Engineer: The target is the CARD domain-containing protein from Gadus morhua.

Target sequence: MRRERMGVLPLRPLCLWNMAAGAKLRGELRRIRSEFVERVSGPVIKGLVDDLWQQKVFSTEEKDYVIEDQKSKADQARRLIDMVMGKGERASQAMIDSMKKRDEHLCSTLGLMSSLAGVGELLP

Starting binder: SEEEIAFREYRALSLEEARREYRRPRAFTRKLFASAEDPEEKRELLRLMRRSRRVYEKVKREKSQ

Co-folded model of the target and the binder:
């Protein structure tokens, strides 16, 4: 039942669903920011930046800015998460998805259980 | 713009379908708003709900003639 005349469902965003989900995920990043900075490893930071670059969330300049402007791991982490929160709604989703892929234990510790399970909650 | 895209999408629906597709996501978003503790999250959700209402009301006026 995809719908019909509506092929519109794939065209509709869903905008309110996706944007509301993004707002929640941005709020989750804000909630966990301090602990993320404290706990994340350097290799995971580099992986997150690479993933966001590959998904076009970060430009090459933004990727280099996080990596090359590093004075410390903590500064890289702060820069990364703050840049993501300053971007569109999809950016927070992309970061959380990448975190789950690269360090699921960290996500569990931060209380970022499957925010994707919240996608199931978004649907009626 | 996101608002223009949303408007075009709602416009393609019948009025009844547009009402349903407006009400269901809004009901969910209201739940998120009520439970949100972060003030910035609340402001963002409110902004999104206001945009959605503007788009729907415009479509409703067009279809109601």
């Amino acid at each position: 039942m995809r719908r019909e005349r509506m092929g519109v469902l794939p065209l509709r965003p869903l905008c309110l669903w996706n944007m509301a989900a993004g707002a929640k995920l941005r709020g989750e990043l804000r909630r966990i920011r301090s602990e993320f900075v404290e706990r994340v490893s350097g290799p995971v930071i580099k992986g997150l930046v690479d993933d966001l670059w590959q998904q076009k969330v970060f430009s090459t300049e933004e990727k280099d800015y996080v990596i090359e402007d590093q004075k410390s791991k903590a500064d890289q982490a702060r820069r990364l998460i703050d840049m993501v929160m300053g971007k569109g709604e999809r950016a927070s989703q992309a970061m959380i998805d990448s975190m789950k892929k690269r360090d699921e234990h960290l996500c569990s510790t931060l209380g970022l259980m499957s925010s994707l399970a919240g996608v199931g909650e978004l649907l009626p | 713009s996101e608002e223009e895209i949303a408007f075009r999408e709602y416009r393609a629906l019948s009025l009844e379908e547009a009402r349903r597709e407006y009400r269901r996501p809004r009901a969910f978003t209201r739940k998120l708003f009520a439970s949100a503790e972060d003030p910035e999250e609340k402001r963002e959700l409110l902004r999104l709900m206001r945009r959605s209402r503007r788009v729907y009301e415009k479509v409703k006026r067009e279809k109601s003639q």

Analyst: All structures and binding changes here are computed, and none is confirmed by measurement.

Engineer: What is expected from serine in place of the binder's Ala12, aspartate in place of Glu41 and tryptophan in place of Arg51?

Analyst: Binding is likely impaired, so the starting binder remains the parent sequence. Ala12 has no steady contact, while in helix 3, Glu41 lies against target Lys24 and Arg51 grazes target Met19. The mutant cannot be placed reliably, leaving the cause unclear.

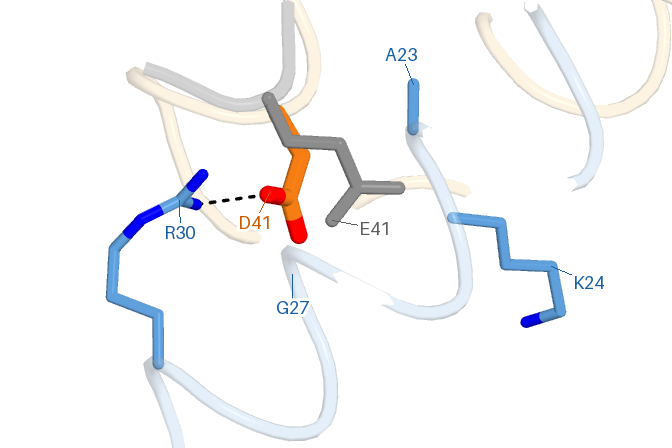
Aspartate in place of Glu41 near target Lys24 and Arg30, with the old side chain gray, the new one orange and target residues blue. In every panel, a dashed line is a polar contact in that particular model; the text follows the consensus of the predictions, so the two can differ.

Engineer: Would tyrosine in place of Asp38, histidine in place of Arg47 and tryptophan in place of Leu48 leave binding unaffected?

Analyst: No, predicted binding drops sharply. Loop residue Asp38 forms a salt bridge with target Arg30, Arg47 forms another with target Glu89, and Leu48 rests on target Met19. No dependable complex emerges, perhaps because two charge pairs disappear as a bulky ring arrives.

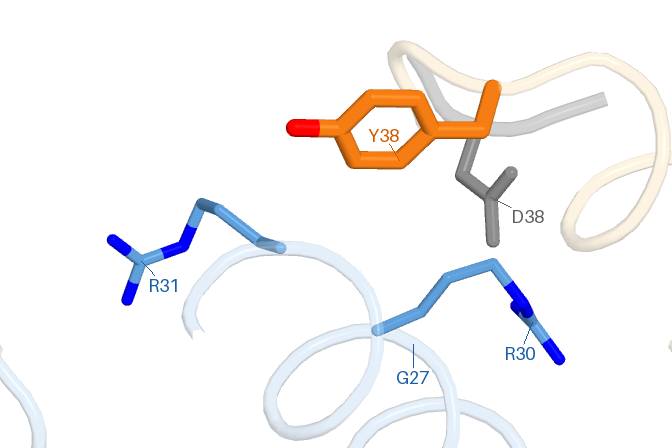
Tyrosine in place of Asp38, overlaid on the parent's pose near target Gly27, Arg30 and Arg31.

Engineer: Does aspartate in place of Glu21 improve on the parent sequence?

Analyst: No, predicted binding is on a par, and the parent stays. This shorter helix 2 side chain keeps the salt bridge to target Arg12 but loses its packing there, while binder Ser52 gains contact with target Leu16. Either acid appears to serve.

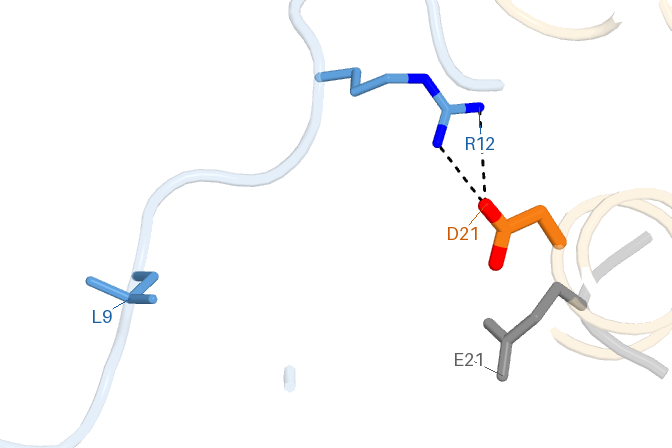
Aspartate in place of Glu21, with target Leu9 and Arg12.

Engineer: What is the outlook for leucine in place of Phe28 and tryptophan in place of both Glu44 and Leu48?

Analyst: Binding is expected to be severely impaired. Phe28 nestles against target Trp17 and Leu122, Glu44 pairs with target Arg26, and Leu48 meets target Met19. Shrinking an aromatic anchor while enlarging two other residues could spoil the fit, though no reliable arrangement shows this.

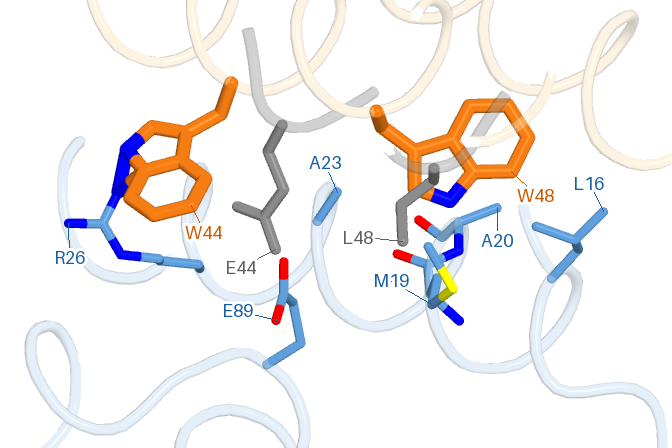
Tryptophan in place of Leu48 and Glu44, with target Met19, Ala23 and Arg26.

Engineer: Is binding unaffected by arginine in place of Leu13?

Analyst: No, it is predicted to fall steeply. This binder loop residue has no steady target contact, and the mutant has no trustworthy placement, so contacts don't explain the loss. Repulsion from the target's arginine-rich N-terminal stretch is one possibility.

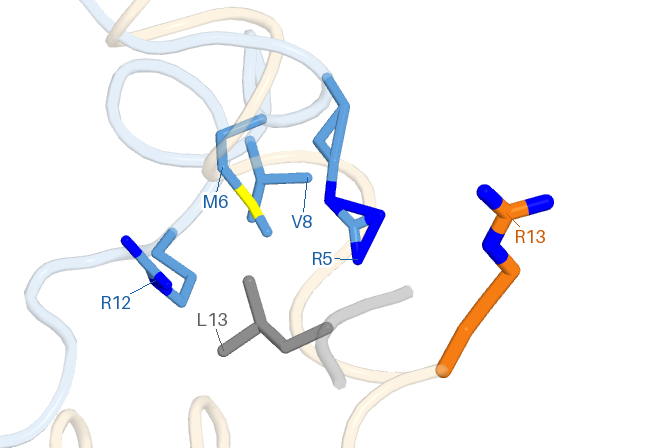
Arginine in place of Leu13, overlaid on the parent's pose near target Arg5, Met6, Val8 and Arg12.

Engineer: Does binding improve with tyrosine in place of Glu2, tryptophan in place of Tyr10 and aspartate in place of Glu21?

Analyst: Yes, predicted binding improves, and this becomes the parent sequence. Glu2 sits near the like-charged target Glu89, whereas Tyr2 lies against target Met19 as the binder shifts. Trp10 reaches target Arg12, where Tyr10 has no steady contact. Asp21 keeps that arginine's salt bridge and adds target Pro13. Since aspartate alone is neutral, the aromatic substitutions probably contribute, though their shares are unknown.

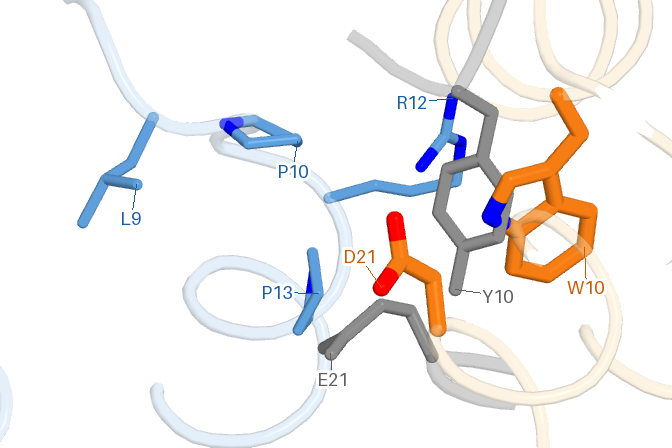
Aspartate in place of Glu21 and tryptophan in place of Tyr10, with target Arg12 and Pro13.

Engineer: What is expected from glycine in place of Ala6 and valine in place of both Pro25 and Thr29?

Analyst: Much weaker predicted binding than the parent sequence. Ala6 grazes target Arg12, Pro25 fits against target Pro13, Leu16 and Trp17, and Thr29 meets target Ala20. The mutant's position is uncertain. Glycine may loosen helix 1, or the valines may fit poorly.

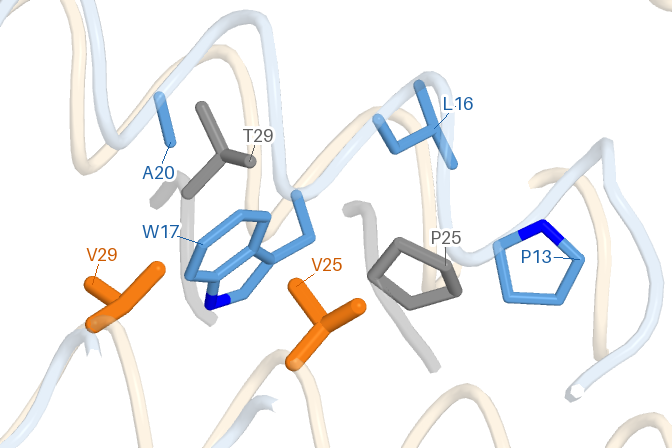
Valine in place of Pro25 and Thr29, with target Pro13, Leu16, Trp17 and Ala20.

Engineer: Would valine in place of Tyr2, glutamine in place of Ala6 and leucine in place of Pro25 leave binding unchanged?

Analyst: No, modelled binding drops. The binder shifts, with Val2 touching target Leu14, Cys15, Leu16 and Met19, Gln6 hydrogen-bonding to the target's Leu16 backbone, and Leu25 retaining target Leu16 and Trp17. However, Trp10, Asp21 and Thr29 lose their packing against target Arg12, Pro13 and Ala20, respectively, which may outweigh the gains.

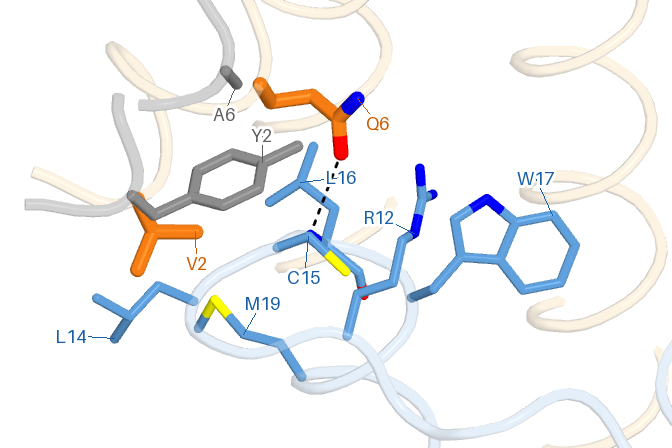
Valine in place of Tyr2 and glutamine in place of Ala6, with target Leu14, Cys15, Leu16 and Met19.

Engineer: Is binding better with phenylalanine in place of Trp10, alanine in place of Asp21 and asparagine in place of Thr29?

Analyst: No, computed binding declines greatly, with no dependable complex. Trp10 and Asp21 both hold target Arg12, and Thr29 touches target Ala20. Alanine cannot form the salt bridge, a plausible cause that this mutant doesn't isolate.

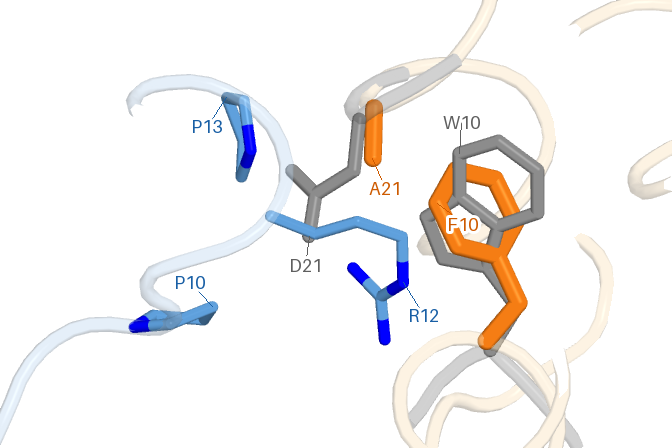
Alanine in place of Asp21 and phenylalanine in place of Trp10, overlaid on the parent's pose near target Pro10, Arg12 and Pro13.

Engineer: How should lysine in place of Glu9, tyrosine in place of Trp10 and valine in place of Leu45 fare?

Analyst: Binding is expected to be far poorer. Glu9 pairs with target Arg12, Trp10 leans on it, and Leu45 covers target Ala20 and Ala23. The new contacts are unresolved, but lysine could repel the arginine, and valine may fall short of the alanines.

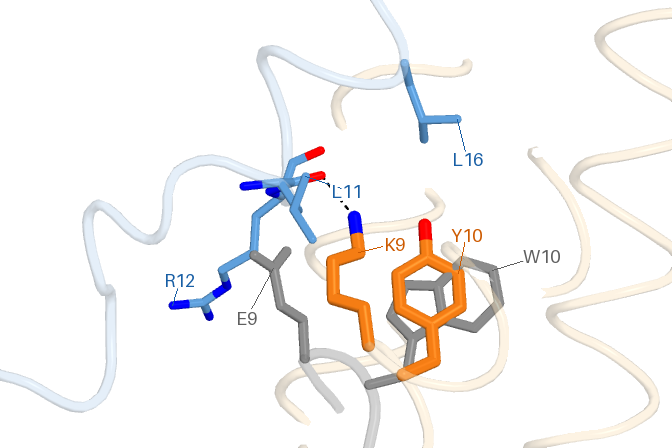
Lysine in place of Glu9 and tyrosine in place of Trp10, with target Leu11, Arg12 and Leu16.

Engineer: Would arginine in place of Lys31 leave binding unaffected?

Analyst: No, predicted binding rises, and the substitution joins the parent sequence. Lys31, in helix 2, has no steady contact, while arginine just reaches target Leu122. Binder Ile5 and Phe28 gain target Leu14 and Leu123, respectively, though some packing around target Arg12 and Pro13 is lost. So light a touch hardly explains the benefit, which may be indirect.

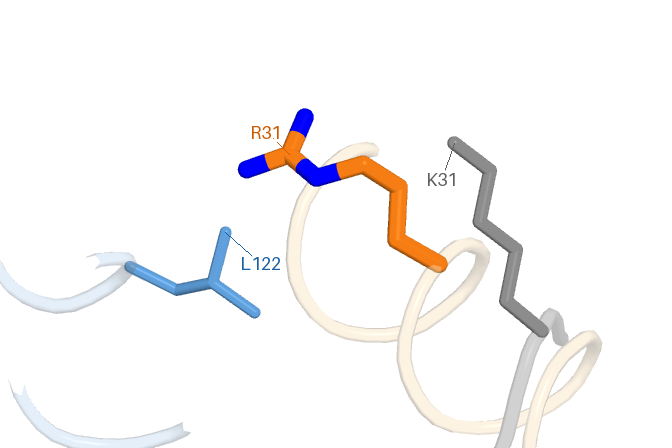
Arginine in place of Lys31, with target Leu122.

Engineer: Does binding improve with glutamate in place of Arg47, isoleucine in place of Arg51 and alanine in place of Ser52?

Analyst: No, it is predicted to decline sharply. Position 47 has no steady contact either way, position 51 loses its light touch on target Met19, and Ala52 settles against target Leu16. The binder shifts, parting Ile5 from target Leu14 and Thr29 from target Ala20. These modest changes don't fully explain the drop.

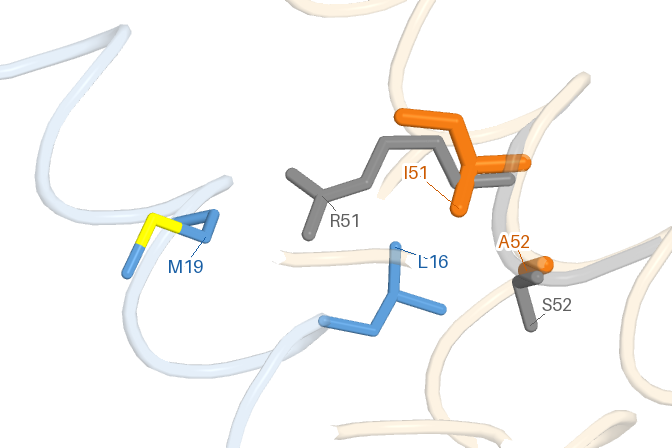
Alanine in place of Ser52 and isoleucine in place of Arg51, with target Leu16 and Met19.

Engineer: What is expected from arginine in place of Glu9, lysine in place of Leu32 and aspartate in place of Glu40?

Analyst: A large predicted loss of binding, with no reliable placement. Glu9 pairs with target Arg12, Leu32 covers target Ala20, and Glu40 lies along target Arg30. Both mutants with a positive position 9 fare badly, consistent with repulsion, although putting charge against the nonpolar alanine could also hurt.

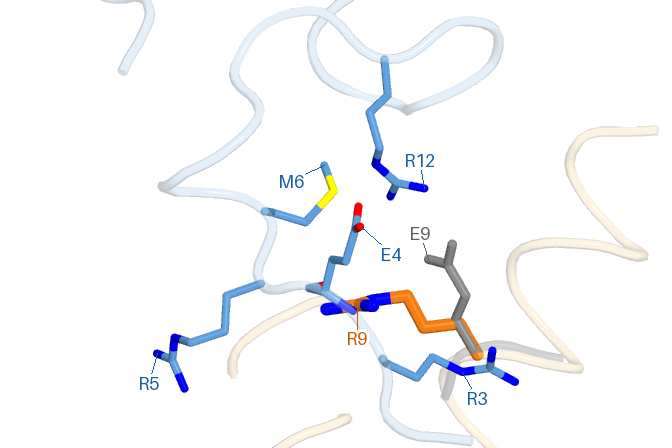
Arginine in place of Glu9, overlaid on the parent's pose near target Arg3, Arg5 and Arg12.

Engineer: Is binding unchanged by phenylalanine in place of Leu13, glycine in place of Asp38 and aspartate in place of Glu41?

Analyst: No, computed binding falls heavily, and the arrangement is uncertain. Leu13 has no steady contact, but glycine removes the acid that pairs with target Arg30, and aspartate shortens the reach toward target Lys24. All three positions also change in earlier losing mutants, so none can be singled out.

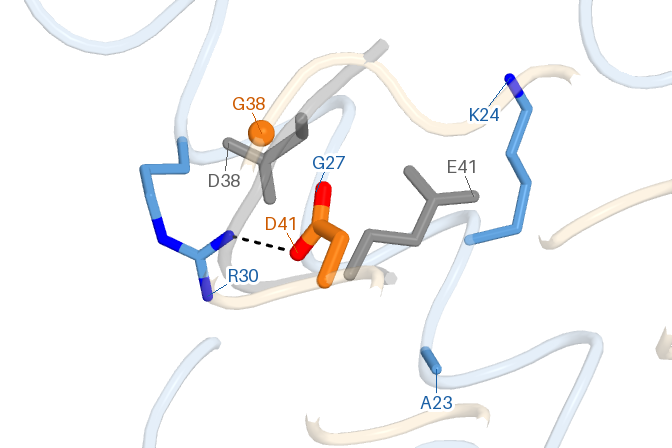
Aspartate in place of Glu41 and glycine in place of Asp38, with target Lys24, Gly27 and Arg30.

Engineer: Is binding better with tyrosine in place of Ser1 and methionine in place of both Tyr2 and Leu32?

Analyst: No, it is predicted to be far worse. Ser1 brushes target Leu14, Tyr2 covers target Cys15, Leu16 and Met19, and Leu32 meets target Ala20. Flexible methionines may hold these surfaces less well, but no dependable complex is available to show it.

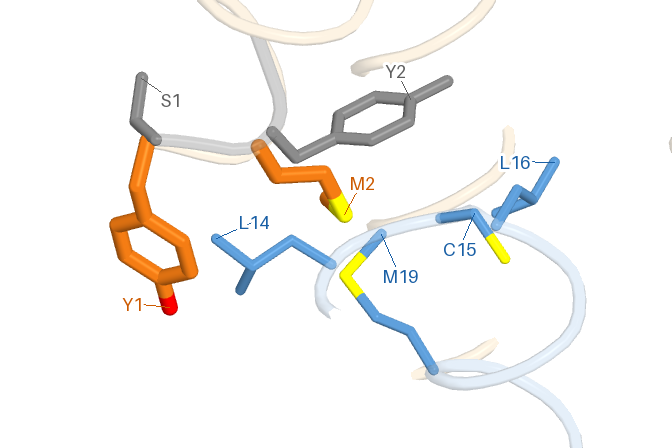
Methionine in place of Tyr2 and tyrosine in place of Ser1, overlaid on the parent's pose near target Leu14, Cys15, Leu16 and Met19.

Engineer: What is the outlook for isoleucine in place of Pro25?

Analyst: Expected binding is comparable, so the parent sequence stays. Both residues lie against target Leu16 and Trp17. As the binder shifts, helix 1 gains contacts with target Cys15 and Leu16 but leaves Leu14, while binder Thr29 and Leu45 lose target Ala20. The changes seem to cancel.

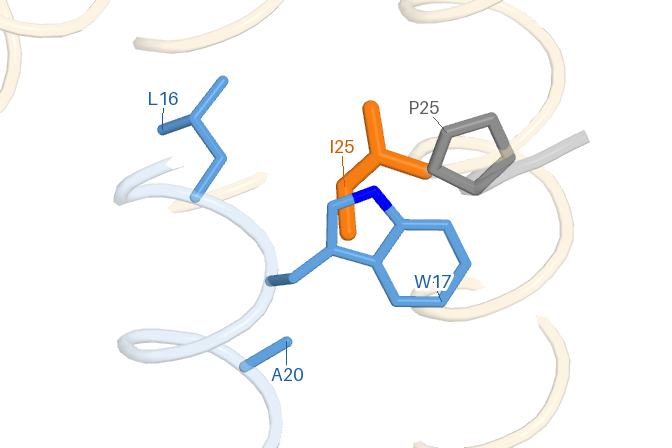
Isoleucine in place of Pro25, with target Leu16, Trp17 and Ala20.

Engineer: Would isoleucine in place of both Pro25 and Arg51, with valine in place of Leu48, leave binding unaffected?

Analyst: No, predicted binding rises, and all three enter the parent sequence. Ile25 keeps target Leu16 and Trp17, Val48 keeps target Met19 and Ala20, and Ile51 trades arginine's brush with Met19 for packing against target Leu16. The binder shifts, bringing Ala6 and Glu9 onto target Pro13. Compact hydrophobic side chains plausibly suit this nonpolar patch. Context seems to matter, since Ile25 alone is neutral and Ile51 also appears in a much poorer mutant.

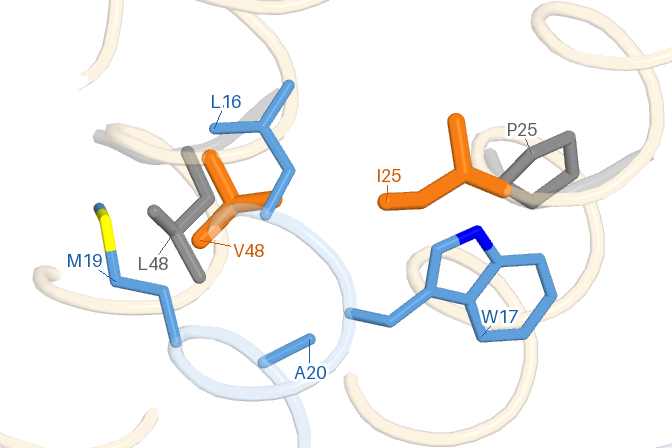
Valine in place of Leu48 and isoleucine in place of Pro25, with target Leu16, Trp17, Met19 and Ala20.

Engineer: Does binding improve with glutamate in place of Asp21, glutamine in place of Glu44 and methionine in place of Ile51?

Analyst: No, modelled binding declines. Glu21 hydrogen-bonds to target Trp17 and Met51 adds target Met19, but positions 21 and 44 lose their salt bridges to target Arg12 and Arg26. Binder Trp10 also releases that Arg12. These losses may outweigh the new contacts.

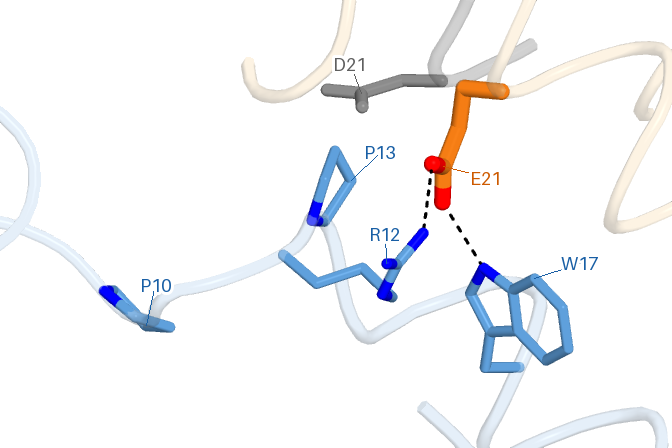
Glutamate in place of Asp21, with target Pro10, Arg12, Pro13 and Trp17.

Engineer: Which design is best overall?

Analyst: The one carrying Tyr2, Trp10, Asp21, Ile25, Arg31, Val48 and Ile51. Its interface is modelled with confidence, and its predicted binding is far better than the starting binder's.

Final binder: SYEEIAFREWRALSLEEARRDYRRIRAFTRRLFASAEDPEEKRELLRVMRISRRVYEKVKREKSQ

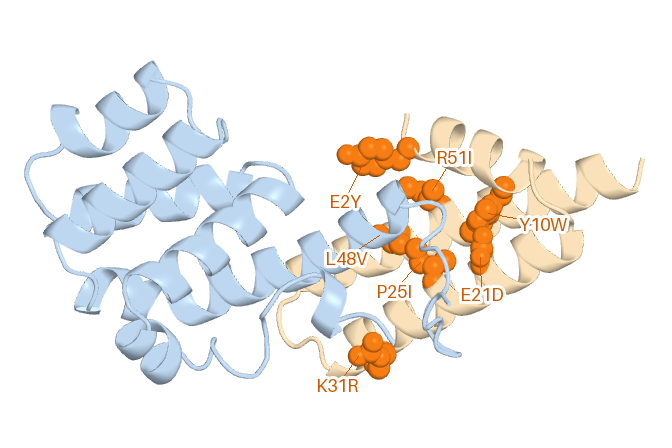
The whole final complex, with the target pale blue, the binder pale orange and side chains that differ from the start as orange spheres.

Engineer: What does this target want from a binder?

Analyst: The predictions favor a hydrophobic center covering the target helix from Cys15 to Ala23. The binder supplies aromatic Tyr2 and Phe28 and aliphatic Ile25, Leu32, Leu45, Val48 and Ile51. Phe28 also reaches target Leu122 and Leu123, and binder Arg31 hydrogen-bonds to the backbone of that Leu122.

At the edges, they favor acids facing target arginines: Asp21 for Arg12, Glu44 for Arg26 and Asp38 for Arg30. Binder Trp10 adds packing and a backbone hydrogen bond at target Arg12.

They disfavor arginine at binder position 13. Less certainly, because these substitutions come in groups, they argue against positive charge at 9 or 32, removing the edge acids, and tryptophan at 44, 48 or 51.